Engineer: The starting design is a 74-residue minibinder against a sigma factor-like helix-turn-helix DNA-binding protein from Kribbella sp. NBC_01505.

The target sequence is: MNRTIEFPAGARTSATAEEFADFVDGRFTALRQFGYLLTGDWQLAERLAHAVLTKVWFRRSALKSEALDSYTLAAMVTAGTRWWRRTPRAPKTPQPALLQALATLPRRTRAIVVLRYLEDLPDAEIAQIMRCSVDAVQARLSRGVVVLESS

The starting binder is: PRRRFSARAIRRYRRSARRFRRRMRRRIRSGSPLTRLVIELALELFEAAEGDPRERGHGIGASASLEYIFSRYA

Structure prediction before any mutation:
């Protein structure tokens, strides 16, 4: 009958913090890259990654370990939508052709392409992150691939 | 502005950078042609940023800020 469960405060907090520290060690650089490929700006990418990882930190106890990555990427896409509304500034140096091609894509198509090719995510997981159907992911990906392969 | 980073923050940043580089190199070997192009782009951009003291310092600084937040609010 006794359904009350008490967790030792120190043990639970310590284990959760340790798991998150390892997650950050594995993901910080990748998230900066992801942010850069989305926004075209290293400072924006860094602020985005920092803000998102801070948010995930405060939500970590409500998330299963295997959901940290997907939740983090979803938060990156969501927050990045607000931050990259600006027209990208002209780059200070010539940019690789592939990067220029990415910049021509609509925001959601660009996010889908980066999730597929940088993060190696399957269509179903991308659909969950993007909050759209698998068919919509496939359609946008096909359009984005044509653009990237033509560059 | 010069960086004021703890050894712990620098090690954390370097670990994340090493794991990223290793993961990307592995994927180049087994990826589709388009995957390889995107990964090569990502590595090129990463190495350029690592070679720029200002951008590298910003990355270490962001990592240090996260470590501070995690330690203060753990």
């Amino acid at each position: 009958m006794n359904r009350t469960i008490e967790f030792p405060a120190g043990a639970r907090t310590s284990a959760t913090a340790e798991e998150f520290a390892d997650f950050v060690d594995g993901r910080f650089t990748a998230l900066r890259q992801f942010g850069y490929l989305l926004t075209g700006d290293w400072q924006l990418a860094e602020r985005l990654a920092h803000a998102v990882l801070t948010k995930v930190w405060f939500r970590r106890s409500a998330l299963k370990s295997e959901a940290l990555d997907s939740y983090t990427l979803a938060a990156m896409v969501t927050a990045g939508t607000r931050w990259w509304r600006r027209t990208p500034r002209a780059p200070k140096t010539p940019q690789p052709a592939l990067l220029q091609a990415l910049a021509t894509l609509p925001r959601r198509t660009r996010a889908i392409v980066v999730l597929r090719y940088l993060e190696d995510l399957p269509d179903a997981e991308i659909a969950q992150i993007m909050r759209c159907s698998v068919d919509a992911v496939q359609a946008r990906l096909s359009r984005g691939v044509v653009v990237l392969e033509s560059s | 502005p010069r960086r004021r980073f703890s050894a712990r923050a620098i090690r954390r940043y370097r670990r994340s950078a090493r794991r990223f580089r290793r993961r990307m190199r592995r994927r180049i070997r087994s990826g589709s042609p388009l995957t390889r192009l995107v990964i090569e782009l990502a590595l090129e951009l990463f190495e350029a940023a690592e070679g720029d003291p200002r951008e590298r310092g910003h990355g270490i600084g962001a990592s240090a800020s996260l470590e501070y937040i995690f330690s203060r609010y753990a």

How does it sit?

Analyst: All structures and outcomes here are computed, not measured, and reflect how a predictive model rates each variant's interface. The binder uses three helices. The first lies along target Asp25, Phe28 and Thr29. The second runs from target Tyr117 past Leu98 and Leu99 to Trp42. The third follows target His50 toward Trp57 and Phe58. Each candidate is compared with the parent, the best binder so far.

Engineer: What happens with arginine in place of Leu34 and glutamine in place of Leu45, both in the binder's second helix?

Analyst: Predicted binding is greatly reduced, and no reliable pose emerges. In the parent, Leu34 rests against target Tyr117, Val145 and Leu148, and Leu45 against target Tyr36 and Leu99. Polar groups probably suit these greasy patches poorly, though either substitution could be responsible.

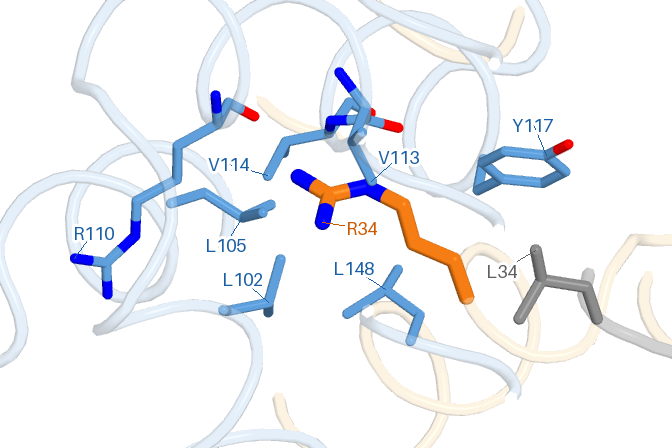
Arginine in place of Leu34, overlaid on the parent's pose near target Tyr117 and Leu148, with the old side chain gray, the new one orange and target residues blue. Here and below, any dashes link polar atoms that lie close in one sampled model; only those that persist from model to model count as bonds in the text.

Engineer: And serine in place of Arg12, with alanine in place of Val38?

Analyst: This is expected to be a much weaker binder, and its placement is uncertain. Arg12, in the first helix, forms a salt bridge with target Asp25 and a hydrogen bond to the backbone of target Ala21. Val38, in the second, meets target Tyr117. The shorter replacements may simply fail to reach.

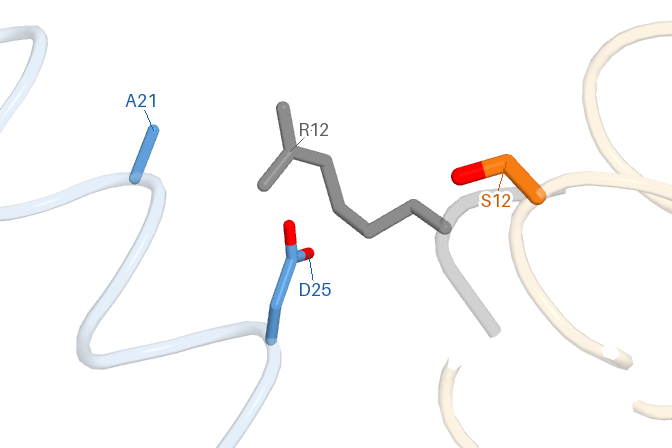
Serine in place of Arg12, overlaid on the parent's pose beside target Ala21 and Asp25.

Engineer: What about histidine in place of Tyr13 and aspartate in place of Glu44?

Analyst: The pair is expected to hurt. Tyr13 lies against target Phe28 and hydrogen bonds to target Arg32, whereas the smaller histidine only brushes Arg32. Glu44 has just a faint contact with target Pro96 to lose, so the tyrosine seems the likelier cause.

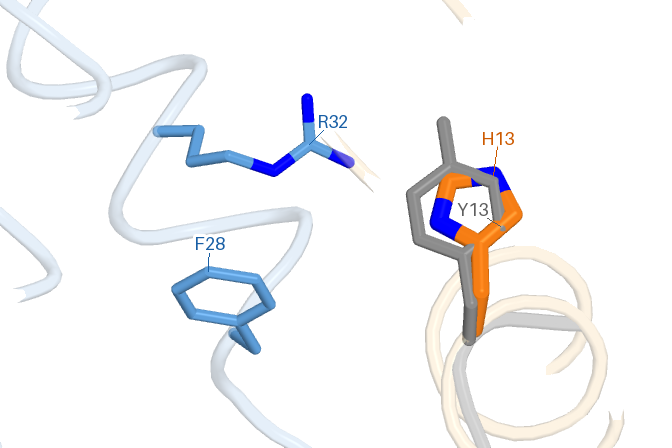
Histidine in place of Tyr13, near target Phe28 and Arg32.

Engineer: How does the binder fare with tyrosine in place of Val38 and isoleucine in place of Leu66?

Analyst: They are predicted to destabilize the complex severely, leaving no trustworthy arrangement. The parent's Leu66, in the third helix, fits among target Phe28, His50 and Leu53, and isoleucine's earlier branching may spoil that fit. Alternatively, tyrosine's hydroxyl may be hard to accommodate near target Tyr117.

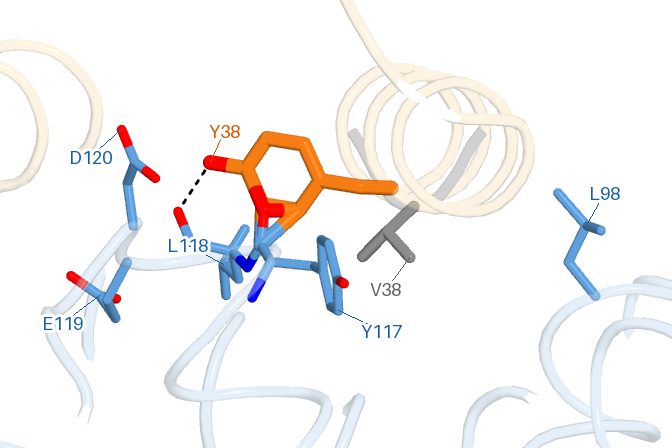
Tyrosine in place of Val38, near target Leu98, Tyr117 and Leu118.

Engineer: Take serine in place of Arg19, isoleucine in place of Ala42 and serine in place of Ala74.

Analyst: Predicted binding is reduced. Ile42 gains contact with target Gln33, Leu37 and Leu118, and Ser74 stays against target Trp57. But Ser19 gives up the arginine's contact with target Asp25, and binder Leu34, Ile39 and Leu41 each lose a partner. The added bulk may unsettle the second helix.

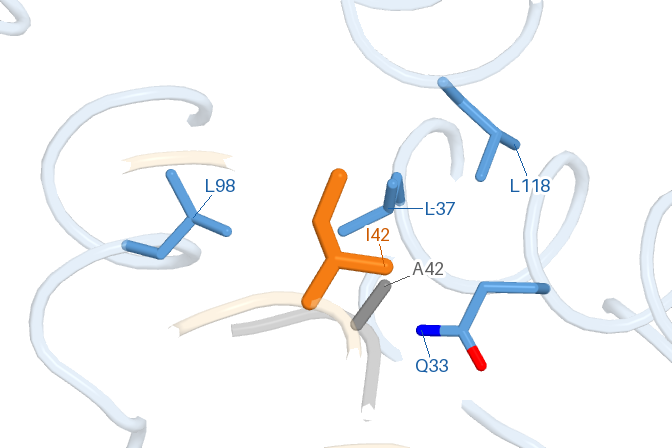
Isoleucine in place of Ala42, near target Gln33, Leu37 and Leu118.

Engineer: What of alanine in place of Val38, tryptophan in place of Gly59 and phenylalanine in place of Tyr73?

Analyst: A far weaker binder is expected, with no dependable pose. In the parent, Gly59's backbone hydrogen bonds to target Glu46, so tryptophan may crowd a close approach, while Tyr73 leans on target Phe58. Alanine at 38 again accompanies a large loss, but never appears alone.

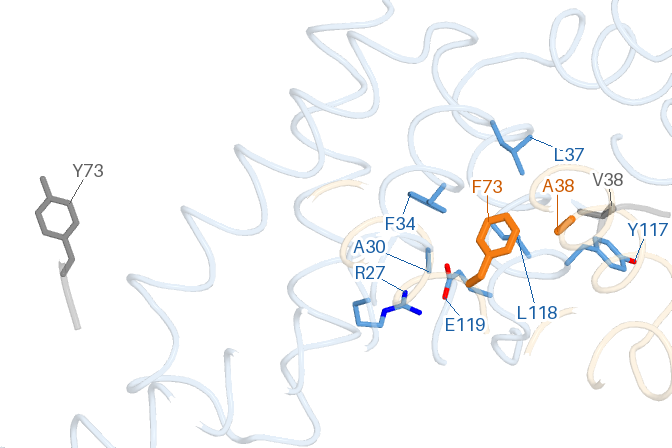
Phenylalanine in place of Tyr73 and alanine in place of Val38, overlaid on the parent's pose, with target residues including Tyr117 and Leu118.

Engineer: And phenylalanine in place of Ala17, with aspartate in place of the binder's Leu37?

Analyst: These are expected to hurt badly. Position 17 keeps its backbone hydrogen bond to target Thr29, and position 37 still only grazes target Leu98. The contacts don't explain the drop.

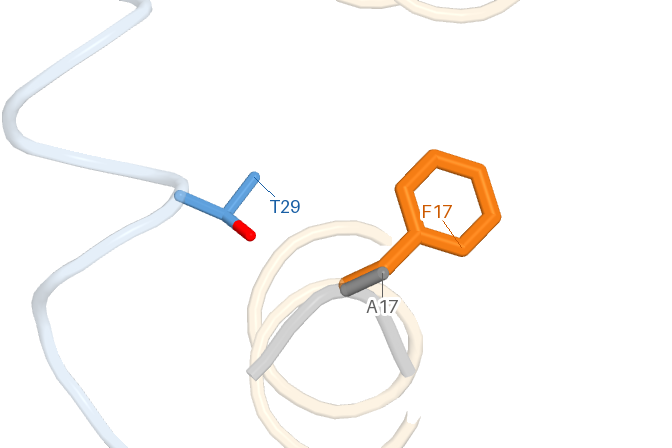
Phenylalanine in place of Ala17, beside target Thr29.

Engineer: How about phenylalanine in place of Val38, glutamine in place of Ala49 and tyrosine in place of Ser63?

Analyst: Predicted binding is improved, and this candidate becomes the parent. Where valine meets only target Tyr117, Phe38 also reaches Leu98, Leu102, Val113, Val114 and Leu148, a hydrophobic pocket suited to a nonpolar ring. Ser63 scarcely meets target Phe28, but Tyr63 lies against Val24, Asp25 and Phe28, hydrogen bonding to Asp25's side chain and backbone. Gln49 keeps alanine's contact with target Trp42. The two rings plausibly supply the gain, though neither is isolated.

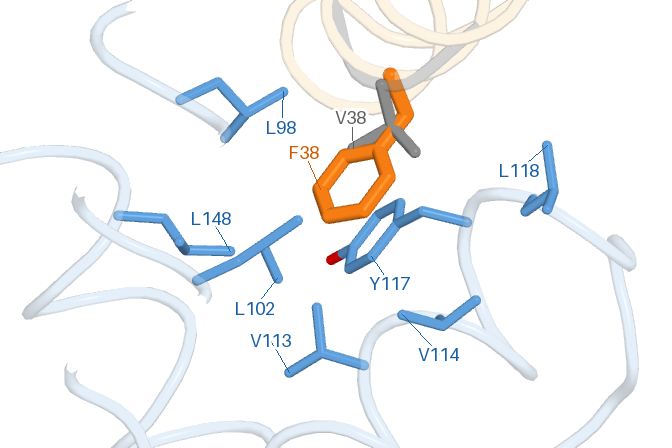
Phenylalanine in place of Val38, among target Leu98, Leu102, Val113, Val114, Tyr117 and Leu148.

Engineer: What follows from glutamate in place of Ala42, tyrosine in place of Leu66 and tyrosine in place of Ala74?

Analyst: The complex is predicted to be strongly destabilized. The binder shifts, and Tyr66 abandons leucine's site among target Phe28, His50 and Leu53 to hydrogen bond with Gln33. Tyr74 loses target Trp57, and Glu42 brings a charge against target Leu118. Binder Arg12 also parts from target Asp25. Perhaps the site at 66 is too tight for a ring.

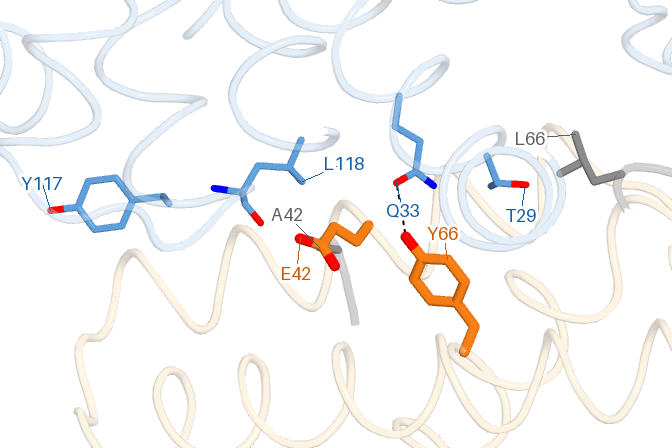
Tyrosine in place of Leu66 and glutamate in place of Ala42, with the parent overlaid on the new pose near target Thr29, Gln33, Tyr117 and Leu118.

Engineer: And arginine in place of His58, with valine in place of Ala62?

Analyst: This is expected to be a stronger binder, and both third-helix substitutions carry forward into the new parent. Arg58 keeps histidine's contact with target Gln43 and adds a salt bridge to Glu46. Val62 retains target Phe28 and also reaches His50. Complementary charge and a fuller fit seem to outweigh the lost hydrogen bonds from binder Arg12 and Gly59.

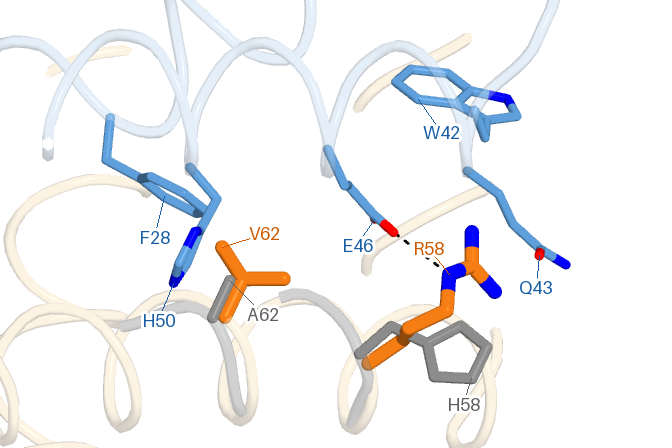
Valine in place of Ala62 and arginine in place of His58, near target Phe28, Gln43, Glu46 and His50.

Engineer: What about leucine in place of the binder's Phe20, leucine in place of Thr35 and methionine in place of Ile39?

Analyst: Predicted binding falls sharply, and the binder finds no convincing position. The parent's Phe20 covers target Thr29, Ala30 and Gln33, while Thr35 and Ile39 only skim target Tyr117. Losing the broad ring may matter, but so might crowding from the other two.

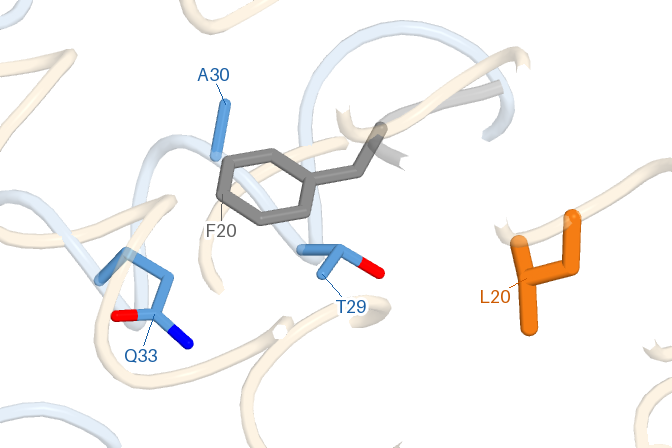
Leucine in place of binder Phe20, overlaid on the parent's pose by target Thr29, Ala30 and Gln33.

Engineer: Consider methionine in place of Leu34 and methionine in place of Phe70.

Analyst: Predicted binding is essentially unchanged, so the parent stays. Met34 keeps target Tyr117 and trades Val145 for Leu148 and Glu149. Met70 keeps target Phe20 and Trp57 and trades Val24 for Ala21. A flexible nonpolar chain apparently serves at both sites.

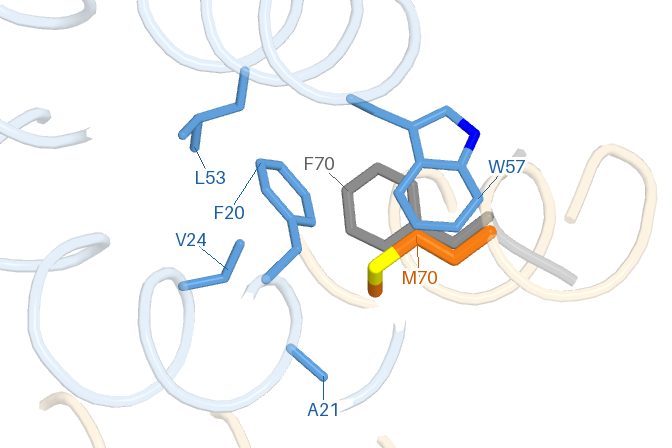
Methionine in place of Phe70, near target Phe20, Ala21, Val24 and Trp57.

Engineer: What comes of glutamate in place of Arg12, aspartate in place of Tyr63 and alanine in place of Ser65?

Analyst: They are expected to hurt greatly. Glu12 turns the salt bridge with target Asp25 into a meeting of like charges. Asp63 loses all of tyrosine's steady contacts, and Ala65 cannot make serine's hydrogen bond to target His50. Repulsion around Asp25 is a likely contributor.

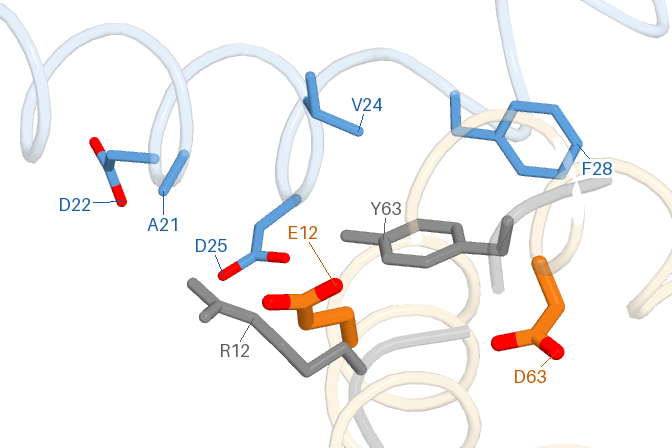
Aspartate in place of Tyr63 and glutamate in place of Arg12, near target Asp22, Val24, Asp25 and Phe28.

Engineer: And phenylalanine in place of the binder's Arg27, with tyrosine in place of Phe70?

Analyst: Predicted binding is much reduced, with the pose left unresolved. Arg27, in the first helix, hydrogen bonds to the backbone of target Tyr117 and Leu118, which phenylalanine's side chain cannot do. Tyr70 might also push a hydroxyl into the nonpolar patch around target Trp57.

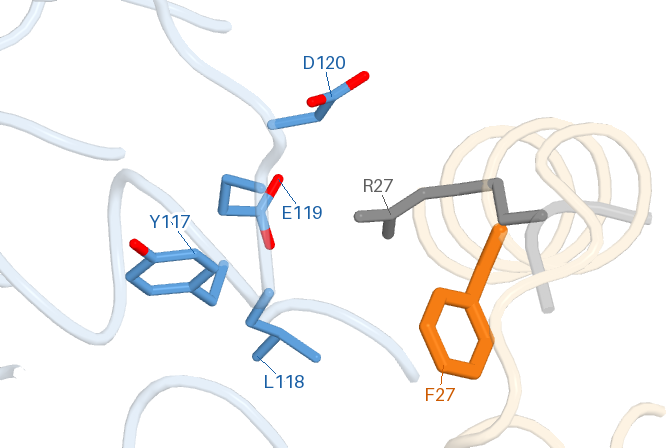
Phenylalanine in place of binder Arg27, overlaid on the parent's pose near target Tyr117, Leu118 and Asp120.

Engineer: How about threonine in place of the binder's Phe20, glutamate in place of Gly59 and lysine in place of Val62?

Analyst: This candidate is expected to be a far weaker binder. Thr20 makes no lasting contact, Glu59 brings negative charge close to target Glu46, and Lys62 loses target Phe28 and only brushes His50. Binder Tyr13 also loses its partners. Any of the three substitutions could contribute.

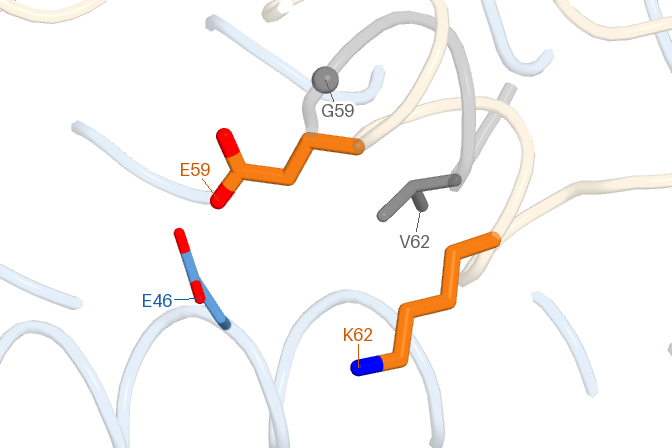
Lysine in place of Val62 and glutamate in place of Gly59, with the parent overlaid on the new pose near target Glu46.

Engineer: What about methionine in place of Pro1 and valine in place of Ile69?

Analyst: The pair is expected neither to help nor to hurt. Position 1 stays clear of the target. Val69 keeps target Phe58 but loses Thr54, a contact that seems dispensable.

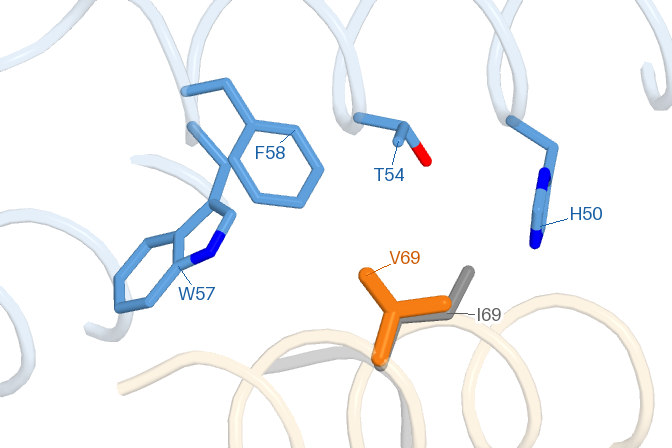
Valine in place of Ile69, near target Thr54 and Phe58.

Engineer: Take serine in place of Ala9, valine in place of Arg23 and methionine in place of Phe70.

Analyst: Predicted binding holds about level. Position 9 has no steady contact either way, and Met70 again meets target Phe20, Ala21 and Trp57. Val23 removes a positive charge near target Arg27, but binder Arg19 loses its salt bridge to target Asp22. These effects may be small or may cancel.

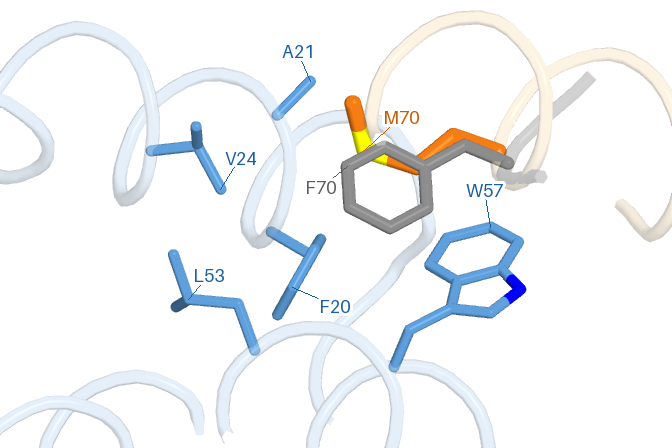
Methionine in place of Phe70, among target Phe20, Ala21, Leu53 and Trp57.

Engineer: And methionine in place of Leu34 together with valine in place of Ile69?

Analyst: Again, predicted binding is about the same. Met34 meets target Tyr117, Leu148 and Glu149, and Val69 rests on target Phe58. Both repeat their earlier contacts, suggesting some freedom in nonpolar shape here.

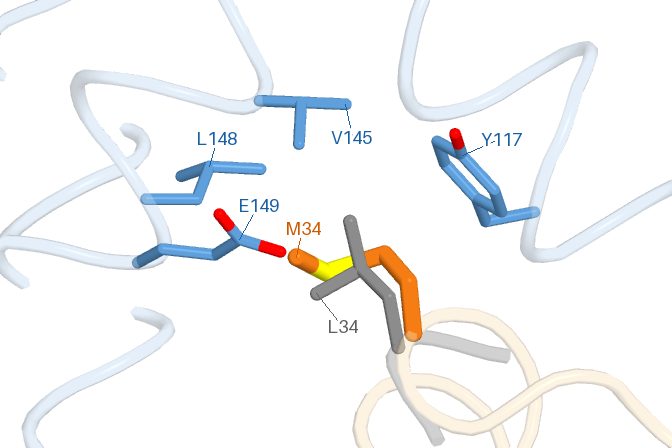
Methionine in place of Leu34, near target Tyr117, Val145, Leu148 and Glu149.

Engineer: What happens with phenylalanine in place of Tyr13, arginine in place of the binder's Leu37 and methionine in place of Phe70?

Analyst: The complex is predicted to be about as stable as the parent's. Phe13 loses the hydrogen bond to target Arg32 but still lies against it and Phe28. Given the histidine result, ring packing may matter more than the hydroxyl. Arg37 keeps target Leu98 and adds hydrogen bonds to Ser151 and the Leu148 backbone, without net benefit. Met70 retains target Phe20 and Trp57.

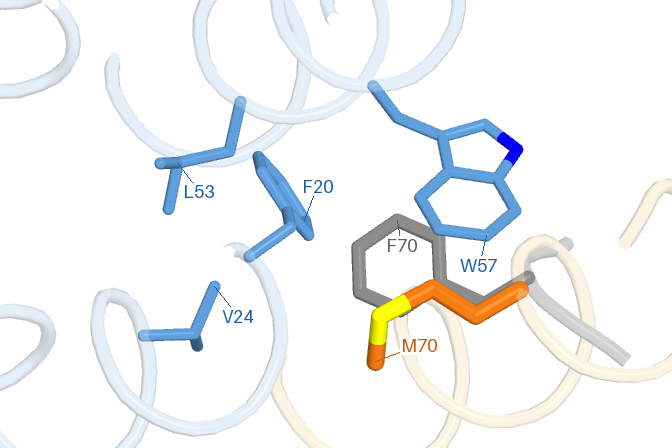
Methionine in place of Phe70, near target Phe20, Val24 and Trp57.

Engineer: Which design comes out best overall?

Analyst: The parent carrying Phe38, Gln49, Arg58, Val62 and Tyr63. Its interface is confidently modelled, and its predicted binding is improved over the start.

Its sequence is: PRRRFSARAIRRYRRSARRFRRRMRRRIRSGSPLTRLFIELALELFEAQEGDPRERGRGIGVYASLEYIFSRYA

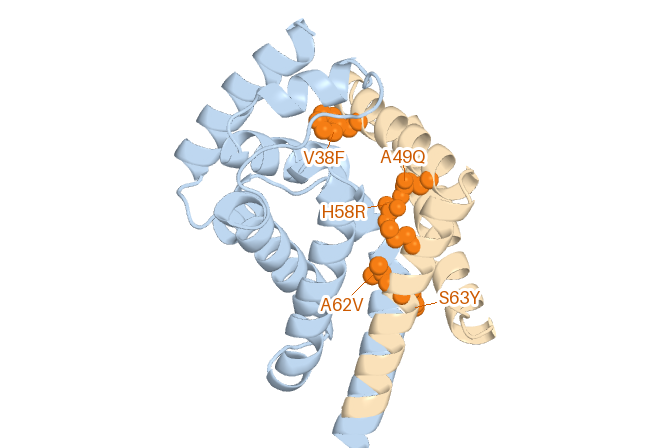
The whole final complex, with the target pale blue, the binder pale orange and side chains that differ from the start as orange spheres.

Engineer: So what does this target want from a binder?

Analyst: The predictions favor phenylalanine at binder position 38, filling the pocket between target Leu98, Val113 and Tyr117, and tyrosine at 63, spanning target Asp25 and Phe28. They favor arginines at 12 and 58, opposite target Asp25 and Glu46, and valine at 62 against target Phe28 and His50.

They also support keeping the binder's six-membered rings at 13 and 20, Leu66, and Arg27 with its hydrogen bonds to the target backbone. Binder positions 34 and 70 accept methionine and 69 accepts valine, with no predicted gain.

They disfavor acidic side chains facing target Asp25 or Glu46, polar replacements at binder 34 and 45, and alanine or tyrosine at 38. Because every candidate combines substitutions, each single-position preference remains an inference.